Mutating a nanobody against archaeal glycine cleavage system H protein

The target is an archaeal glycine cleavage system H protein, possibly a single domain of it. The site is a patch of strands and adjoining loops, with glycines and small aliphatic side chains flanked by polar and charged residues, including several aspartates.

Target sequence: MVSIGDFTFPEDRSYSRDHIWVKVEEKDARTAVMGIDGMGYAIAGKISIIRVKKGGKPTAKGKTFGTMESGKGVVPLKSPLSGVITDVNPLMEEKKFDVMVNDPFEHWLVKIQYDDPSELDDLIKGAGEITKWAKIELAKMKK

Starting nanobody: QVQLQESGGGLVQAGGSLRLSCAASGNTSRIYVMGWYRQAPGKEREFVAAILRDGRAYYADSVKGRFTISRDNAKNTVYLQMNSLKPEDTAVYYCASGAYKYWGQGTQVTVSS

Predicted starting complex, target first:
């Protein structure tokens, strides 16, 4: 567990620079679970709605798979992986966004069948790399 | 490399049925998801259905309850059973795979009123 300021980053998963966490579910089947880390929610502000692509829809690394809407505006959710969205968290249909924001690592957004496992190599993983990245991100928030 | 070949298109009366097939060949180890898209003249290509290797299926709202996607993993073939066809289902139907990087040439489905 990496702790930077008021934010924690579990080490059992990887992170994109856009604050999407990725946890590989089945390596041989190429499935992973994705969500927003706590700092990503804090940067976005008070969330009014989260929208993501439906199951069966493709996404690509660096492309938008969803959005977060808040009083600060609309924040794109950029996919860290190329693949097909397989599951959407039912909490989004129930509009329980507060539940998701309060436990960001317990409440995923989507599951993905990813296409290219080498894209996992670009993710931030391990205590050292997470700490380095998260400190930079925290400094940006204080400005 | 993956090649996809569609078949089963044709002309059908409204309310009728058709069954599309898509056979995959080549490096089929890359076939985790197979799906169908369609494109009517002057419109953008739209999602119809997809099926995972484990058999889970997804449908566009416009086709739910009328279309059924299935797959035979031993034959590397996906099927689209289209029932209760409507004139608005008229389109070229494309099979796709590989996070939709690989596409077939398409098969025409025409539903007359």
């Amino acid at each position: 567990m990496v702790s930077i300021g008021d934010f924690t980053f579990p080490e059992d998963r990887s992170y994109s620079r856009d604050h999407i966490w990725v946890k590989v579910e089945e390596k041989d089947a190429r499935t992973a679970v994705m969500g927003i880390d706590g700092m990503g929610y804090a940067i976005a502000g008070k969330i009014s709605i989260i929208r993501v692509k439906k199951g069966g829809k493709p996404t690509a690394k660096g492309k938008t798979f969803g959005t977060m809407e808040s009083g600060k505006g609309v924040v794109p959710l950029k996919s860290p992986l190329s693949g097909v969205i397989t599951d959407v968290n039912p909490l989004m249909e129930e509009k329980k966004f507060d539940v998701m924001v309060n436990d960001p690592f317990e409440h995923w957004l989507v599951k993905i069948q990813y296409d290219d496992p080498s894209e996992l190599d670009d993710l931030i993983k391990g205590a050292g790399e997470i700490t380095k990245w998260a400190k930079i991100e925290l400094a940006k928030m204080k400005k | 490399q993956v090649q996809l070949q569609e078949s089963g298109g044709g002309l059908v009366q409204a309310g009728g049925s058709l069954r599309l097939s898509c056979a995959a060949s080549g490096n089929t180890s890359r076939i985790y998801v197979m799906g169908w898209y369609r494109q009517a003249p002057g419109k953008e290509r739209e999602f119809v259905a997809a099926i995972l290797r484990d058999g889970r299926a997804y449908y566009a709202d416009s086709v739910k309850g009328r279309f059924t996607i299935s797959r035979d993993n031993a034959k590397n073939t996906v099927y689209l059973q289209m029932n209760s066809l409507k004139p608005e289902d008229t389109a070229v139907y494309y099979c796709a795979s590989g996070a939709y990087k690989y596409w077939g040439q398409g098969t025409q489905v025409t539903v007359s009123s």

All structures here, and all gains, losses and ties, are computed rather than measured. Numbering runs sequentially along each chain, without an antibody scheme. Each variant is built on and compared with the best design so far, called the reference.

1. Leu52→Asn changes a CDR2 residue that rests against target Thr86. With this mutation, the binder may well bind far less avidly, and the reference stays. No reliable pose emerges, but a polar amide is probably a poor substitute for leucine against the threonine's methyl group.

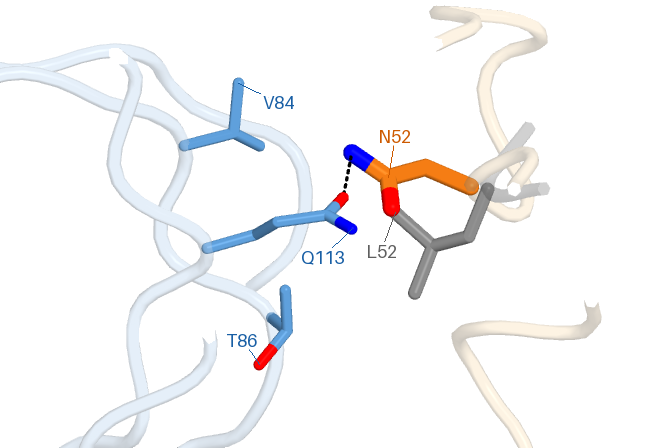
Leu52→Asn, with the old side chain in gray, the new one in orange, and target Val84, Thr86 and Gln113 in blue. Only one of the repeated predictions is pictured each time, with dashes for its possible hydrogen bonds; the text counts only contacts that most of the models share.

2. Arg53→Ile and Tyr58→Phe are both in CDR2. Arg53 has no consistent partner, while Tyr58 lies on target Gly55, Gly56 and Thr86 and hydrogen-bonds to the Thr86 backbone. The variant gives a predicted affinity gain, and both mutations carry forward. Phe58 keeps the packing without the hydrogen bond, so the hydroxyl looks dispensable. Ile53 makes no lasting contact yet, and neither mutation can be credited separately.

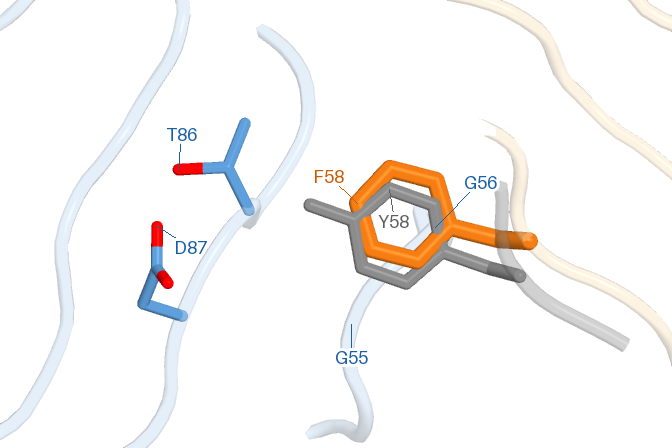
Tyr58→Phe beside target Gly55, Gly56, Thr86 and Asp87.

3. Tyr32→Met replaces a CDR1 ring that packs against target Ala29, Arg30 and Gln113 and hydrogen-bonds to the Asp28 backbone. Predicted affinity for the target worsens, so the mutation is dropped. Methionine keeps the packing but loses that bond, and binder Arg30 also loses its bond to the same backbone. Nonpolar contact alone seems insufficient here.

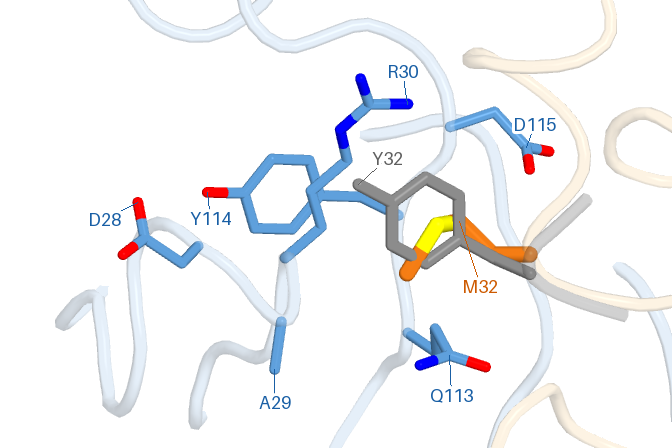
Tyr32→Met among target Asp28, Ala29, Arg30 and Gln113.

4. Tyr32→Asn puts a short amide in place of the same ring, which reaches target Asp28. Following this mutation, the binder is expected to bind much more weakly, and Tyr32 stays. The complex has no dependable pose. Asparagine can hydrogen-bond, but likely lacks both the reach and the packing surface.

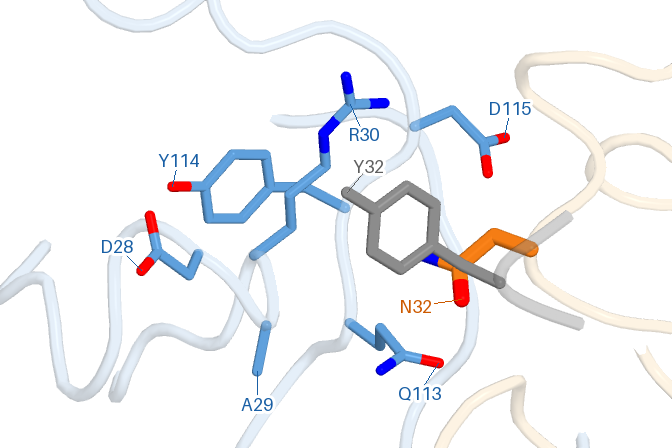
Tyr32→Asn with target Asp28, Ala29, Arg30 and Gln113.

5. Phe58→Pro removes the ring covering target Gly55, Gly56 and Thr86. It seems from the prediction that this is highly unfavorable to binding, and it is discarded. The binder cannot be placed with confidence. Proline offers no broad, flat face and may also distort the binder's backbone.

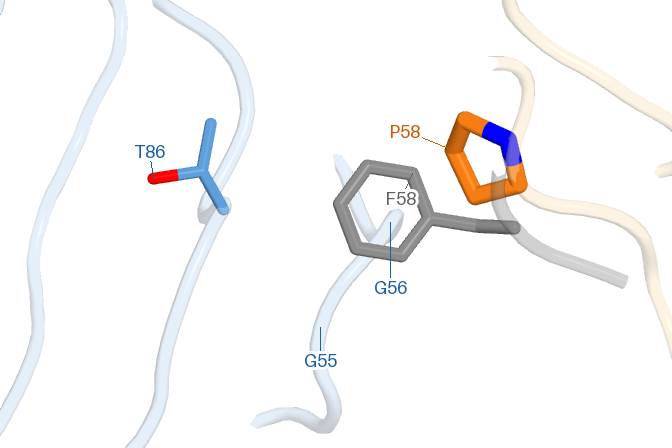
Phe58→Pro next to target Gly55, Gly56 and Thr86.

6. Tyr32→Arg comes with Arg56→His. Tyr32 contacts target Asp28, Ala29, Arg30 and Gln113, while Arg56 in CDR2 forms a salt bridge with target Asp87 and a hydrogen bond to the Thr86 backbone. Once both are in the sequence, computed affinity is far lower, and neither is kept. No convincing pose remains. The new arginine may be repelled by target Arg30, and histidine is short and mostly neutral, but their effects cannot be separated.

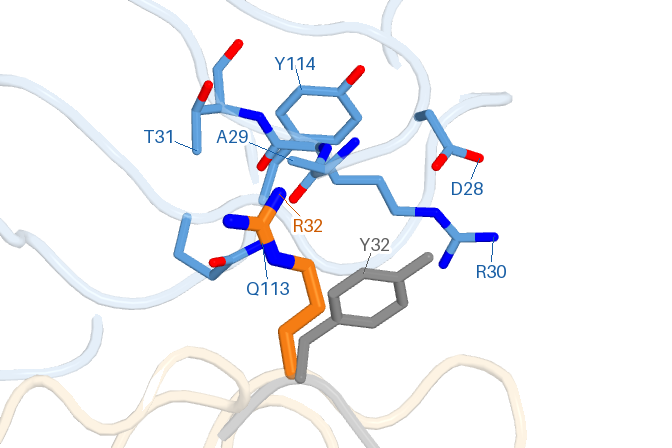
Tyr32→Arg, with the variant laid onto the earlier design's pose, near target Asp28, Ala29, Arg30 and Gln113.

7. Val33→Ser alters a CDR1 residue touching target Val84 and Gln113. With serine, the binder is predicted to bind more avidly, and this becomes the reference. Ser33 touches only Val84, and binder Arg30 loses its bond to target Asp28. However, the backbones of binder Ser29 and Ile53 now hydrogen-bond to target Arg30 and Gln113, respectively, and binder Ala50 meets target Gly56. The smaller side chain may let the neighboring loops settle closer.

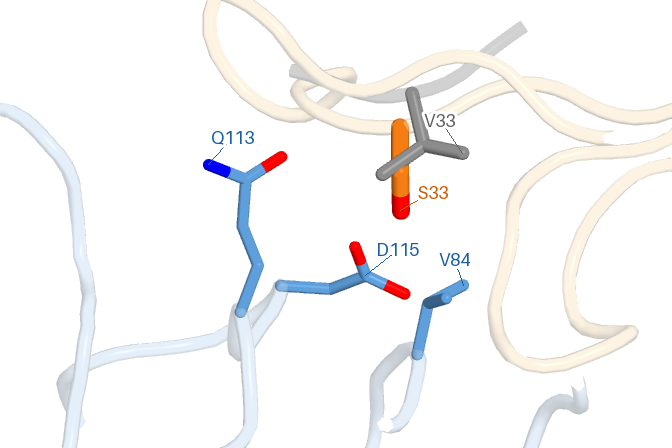
Val33→Ser near target Val84, Gln113 and Asp115.

8. Arg56→Leu replaces the side chain that bonds to target Thr86 and Asp87. The result is a large predicted affinity loss, so Arg56 stays. There is no trustworthy pose, plausibly because a leucine side chain can supply neither the charge nor the hydrogen bond.

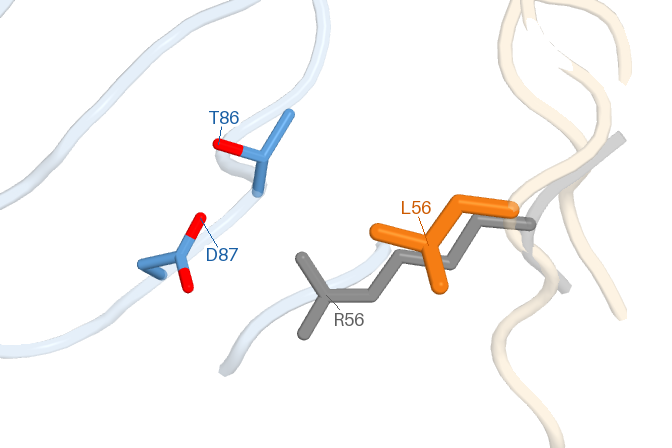
Arg56→Leu beside target Thr86 and Asp87.

9. Arg30→Ser changes a binder CDR1 residue that only grazes target Arg30, Asp115 and Asp116. Modelled affinity is roughly maintained, and the reference is left as it is. Serine still brushes target Arg30 and Asp115, suggesting that this side chain contributes little in this reference.

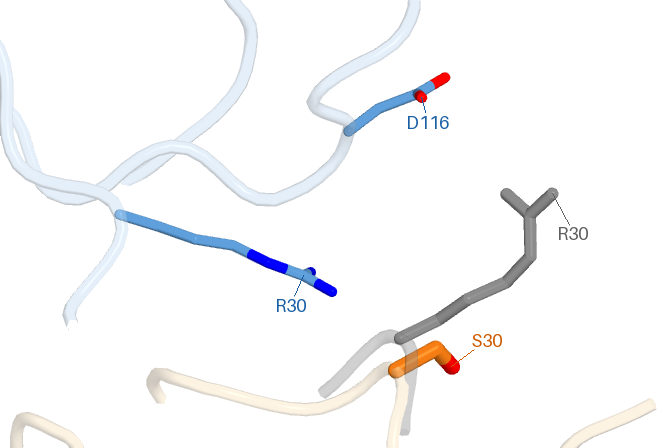
Binder Arg30→Ser near target Arg30 and Asp116.

10. Tyr32→Leu is paired with Tyr100→Phe. Tyr32 bonds to target Asp28 and packs against Ala29, Arg30 and Gln113, while Tyr100 in CDR3 leans on target Pro58. Following these mutations, predicted binding is much weaker, and both are dropped. Phe100 still meets Pro58, but Leu32 loses Asp28 and Ala29, and binder Ile53 lets go of target Gln113. The lost contacts hint at position 32, though neither mutation is tested alone.

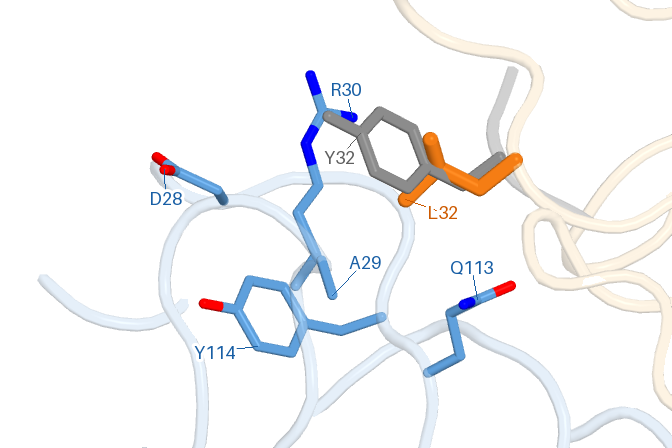
Tyr32→Leu among target Asp28, Ala29, Arg30 and Gln113.

11. Arg56→Tyr comes with Ala99→Ile. Arg56 holds target Thr86 and Asp87, and Ala99 in CDR3 touches target Ser82 while its backbone bonds to Asp115. The pair appears strongly unfavorable to modelled binding and is not retained. No clear pose is found. Losing the salt bridge could be enough, so this says little about isoleucine at 99.

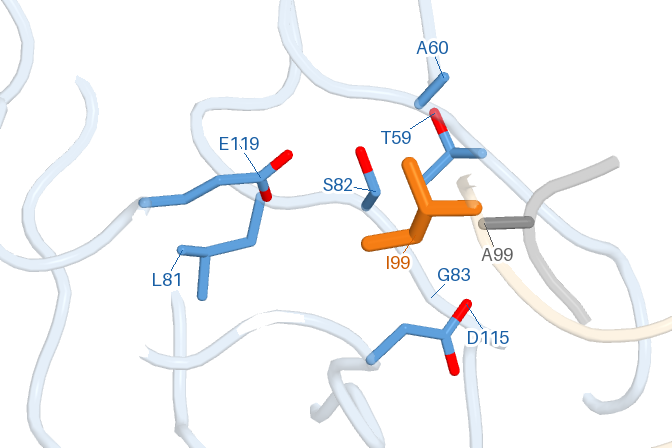
Ala99→Ile, with the variant laid onto the earlier design's pose, near target Ser82, Gly83 and Asp115.

12. Arg56→Ile puts a branched hydrocarbon where arginine meets target Thr86 and Asp87. Once it is in place, expected affinity is far lower, and the reference stands. The pose is uncertain, and as with leucine, the missing polar bonds are the likely cause.

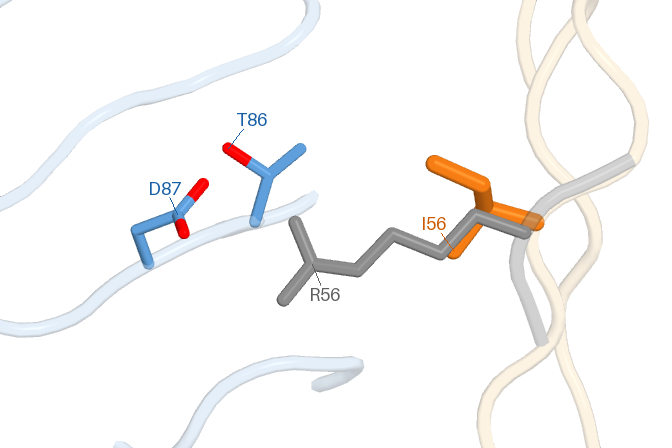
Arg56→Ile beside target Thr86 and Asp87.

13. Ser33→Val and Tyr100→Phe change residues touching target Val84 and Pro58, respectively. With both, the binder is predicted to bind less avidly, so neither carries forward. Those contacts persist and Phe100 also reaches Val84, but the contacts that binder Ser29, Ala50 and Ile53 gained in variant 7 disappear. That mirror image suggests the returning valine is responsible, although phenylalanine may contribute.

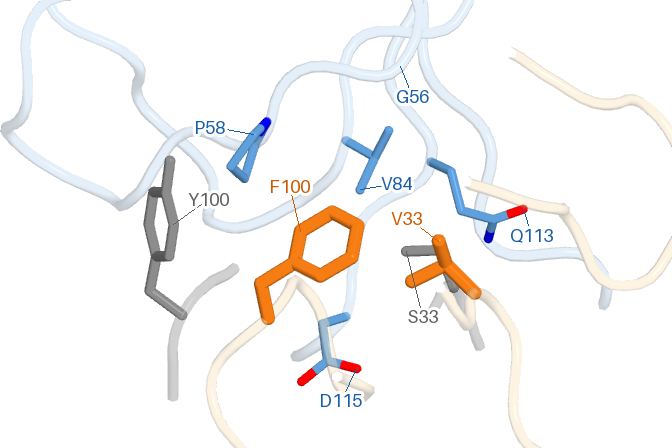
Ser33→Val and Tyr100→Phe with target Gly56, Pro58, Val84, Gln113 and Asp115.

14. Phe58→Leu swaps the ring on target Gly55, Gly56 and Thr86 for an aliphatic side chain. This variant shows a large loss of predicted affinity, and Phe58 stays. No pose is well supported. Glycines leave the target backbone exposed, and a flat ring probably covers it better than branched leucine does.

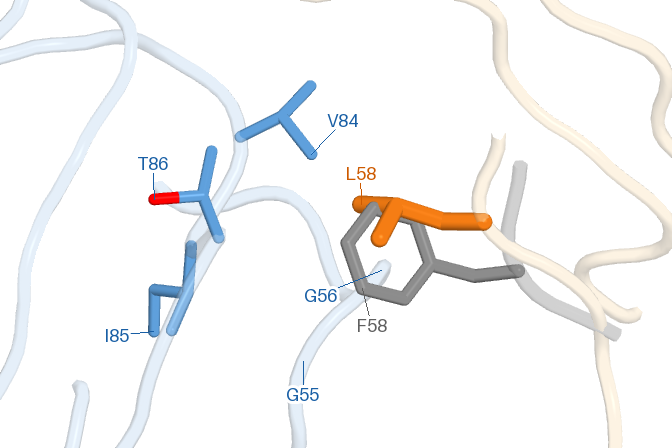
Phe58→Leu near target Gly55, Gly56, Val84 and Thr86.

15. Arg56→Lys keeps the positive charge on the residue bonded to target Thr86 and Asp87. Computed affinity worsens, and arginine is retained. Lysine preserves the Asp87 salt bridge but loses the Thr86 backbone bond. Charge seems to do part of the job, while arginine's forked guanidinium can serve both partners.

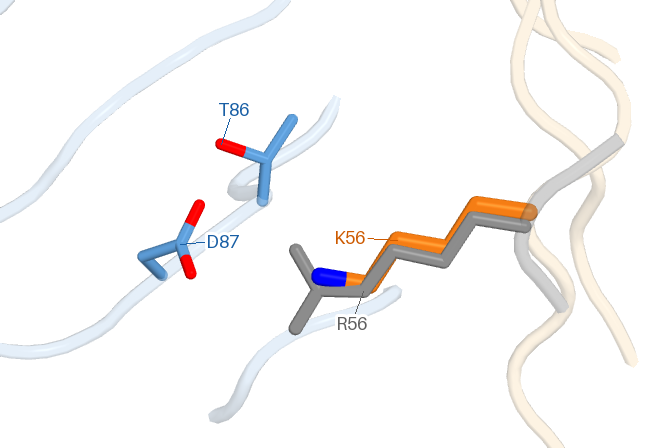
Arg56→Lys beside target Thr86 and Asp87.

16. Arg56→Gly removes the side chain reaching target Thr86 and Asp87. Following this mutation, the binder is modelled as binding much more weakly, and the reference is unchanged. Glycine makes no persistent contact. The lost bonds likely explain the drop, perhaps along with a looser loop.

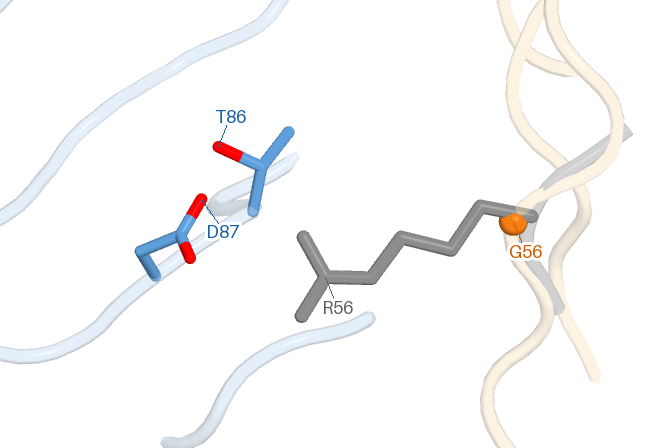
Arg56→Gly with target Thr86 and Asp87.

17. Tyr100→Thr shrinks the CDR3 residue resting on target Pro58. In the prediction, this seems highly favorable to binding, and it becomes the reference. Threonine also rests on Pro58, so the contacts do not explain the gain. A compact side chain may simply be easier to accommodate.

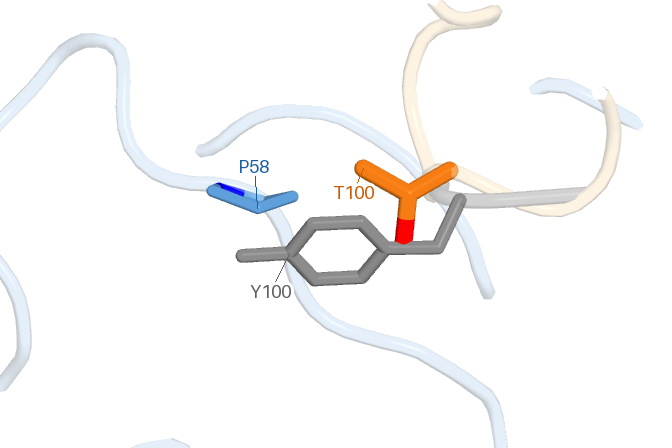
Tyr100→Thr next to target Pro58.

18. Gly98→Lys adds a long, charged side chain where CDR3 only skims target Pro58, Gly83, Val84 and Asp115. Once it is in the sequence, predicted affinity is far lower, and Gly98 stays. Lysine packs against Asp115 without a salt bridge. Binder Ser29 loses its bond to target Arg30, and binder Arg30 trades the salt bridge it now has with target Asp116 for one with Asp28. The added bulk may shift how CDR1 sits.

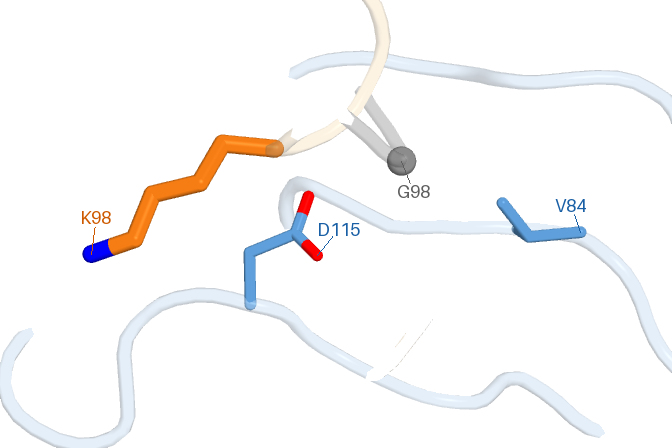
Gly98→Lys near target Val84 and Asp115.

The best design is variant 17, which carries Val33→Ser, Arg53→Ile, Tyr58→Phe and Tyr100→Thr. It is predicted to bind far better than the starting nanobody, with a confidently modelled interface.

Final sequence: QVQLQESGGGLVQAGGSLRLSCAASGNTSRIYSMGWYRQAPGKEREFVAAILIDGRAFYADSVKGRFTISRDNAKNTVYLQMNSLKPEDTAVYYCASGATKYWGQGTQVTVSS

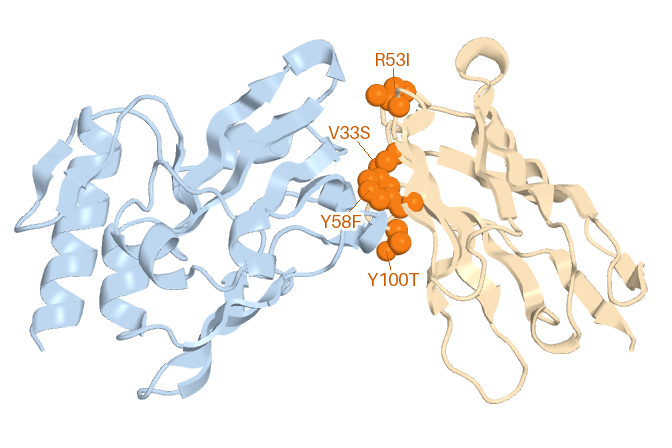
The whole final complex, with the target pale blue, the binder pale orange and the side chains that differ from the start as orange spheres.

For this target, the predictions favor an interface carried by binder positions 32, 52, 56 and 58. Tyrosine at 32 combines packing against target Ala29, Arg30 and Gln113 with a bond to the Asp28 backbone. Leucine at 52 gives nonpolar contact with target Val84, Thr86 and Gln113. Arginine at 56 engages both target Asp87 and the Thr86 backbone, and an aromatic ring at 58 covers target Gly55 and Gly56.

Around these, the predictions favor small residues: serine at 33, glycine at 98 and threonine at 100. Backbone hydrogen bonds from binder Ser29, Ile53 and Ala99 add support, and binder position 30 tolerates serine where tested. The changes to avoid, by the same estimates, are removing the ring at 32 or 58, putting a polar amide at 52, adding a long side chain such as lysine at 98, and replacing Arg56, even with lysine.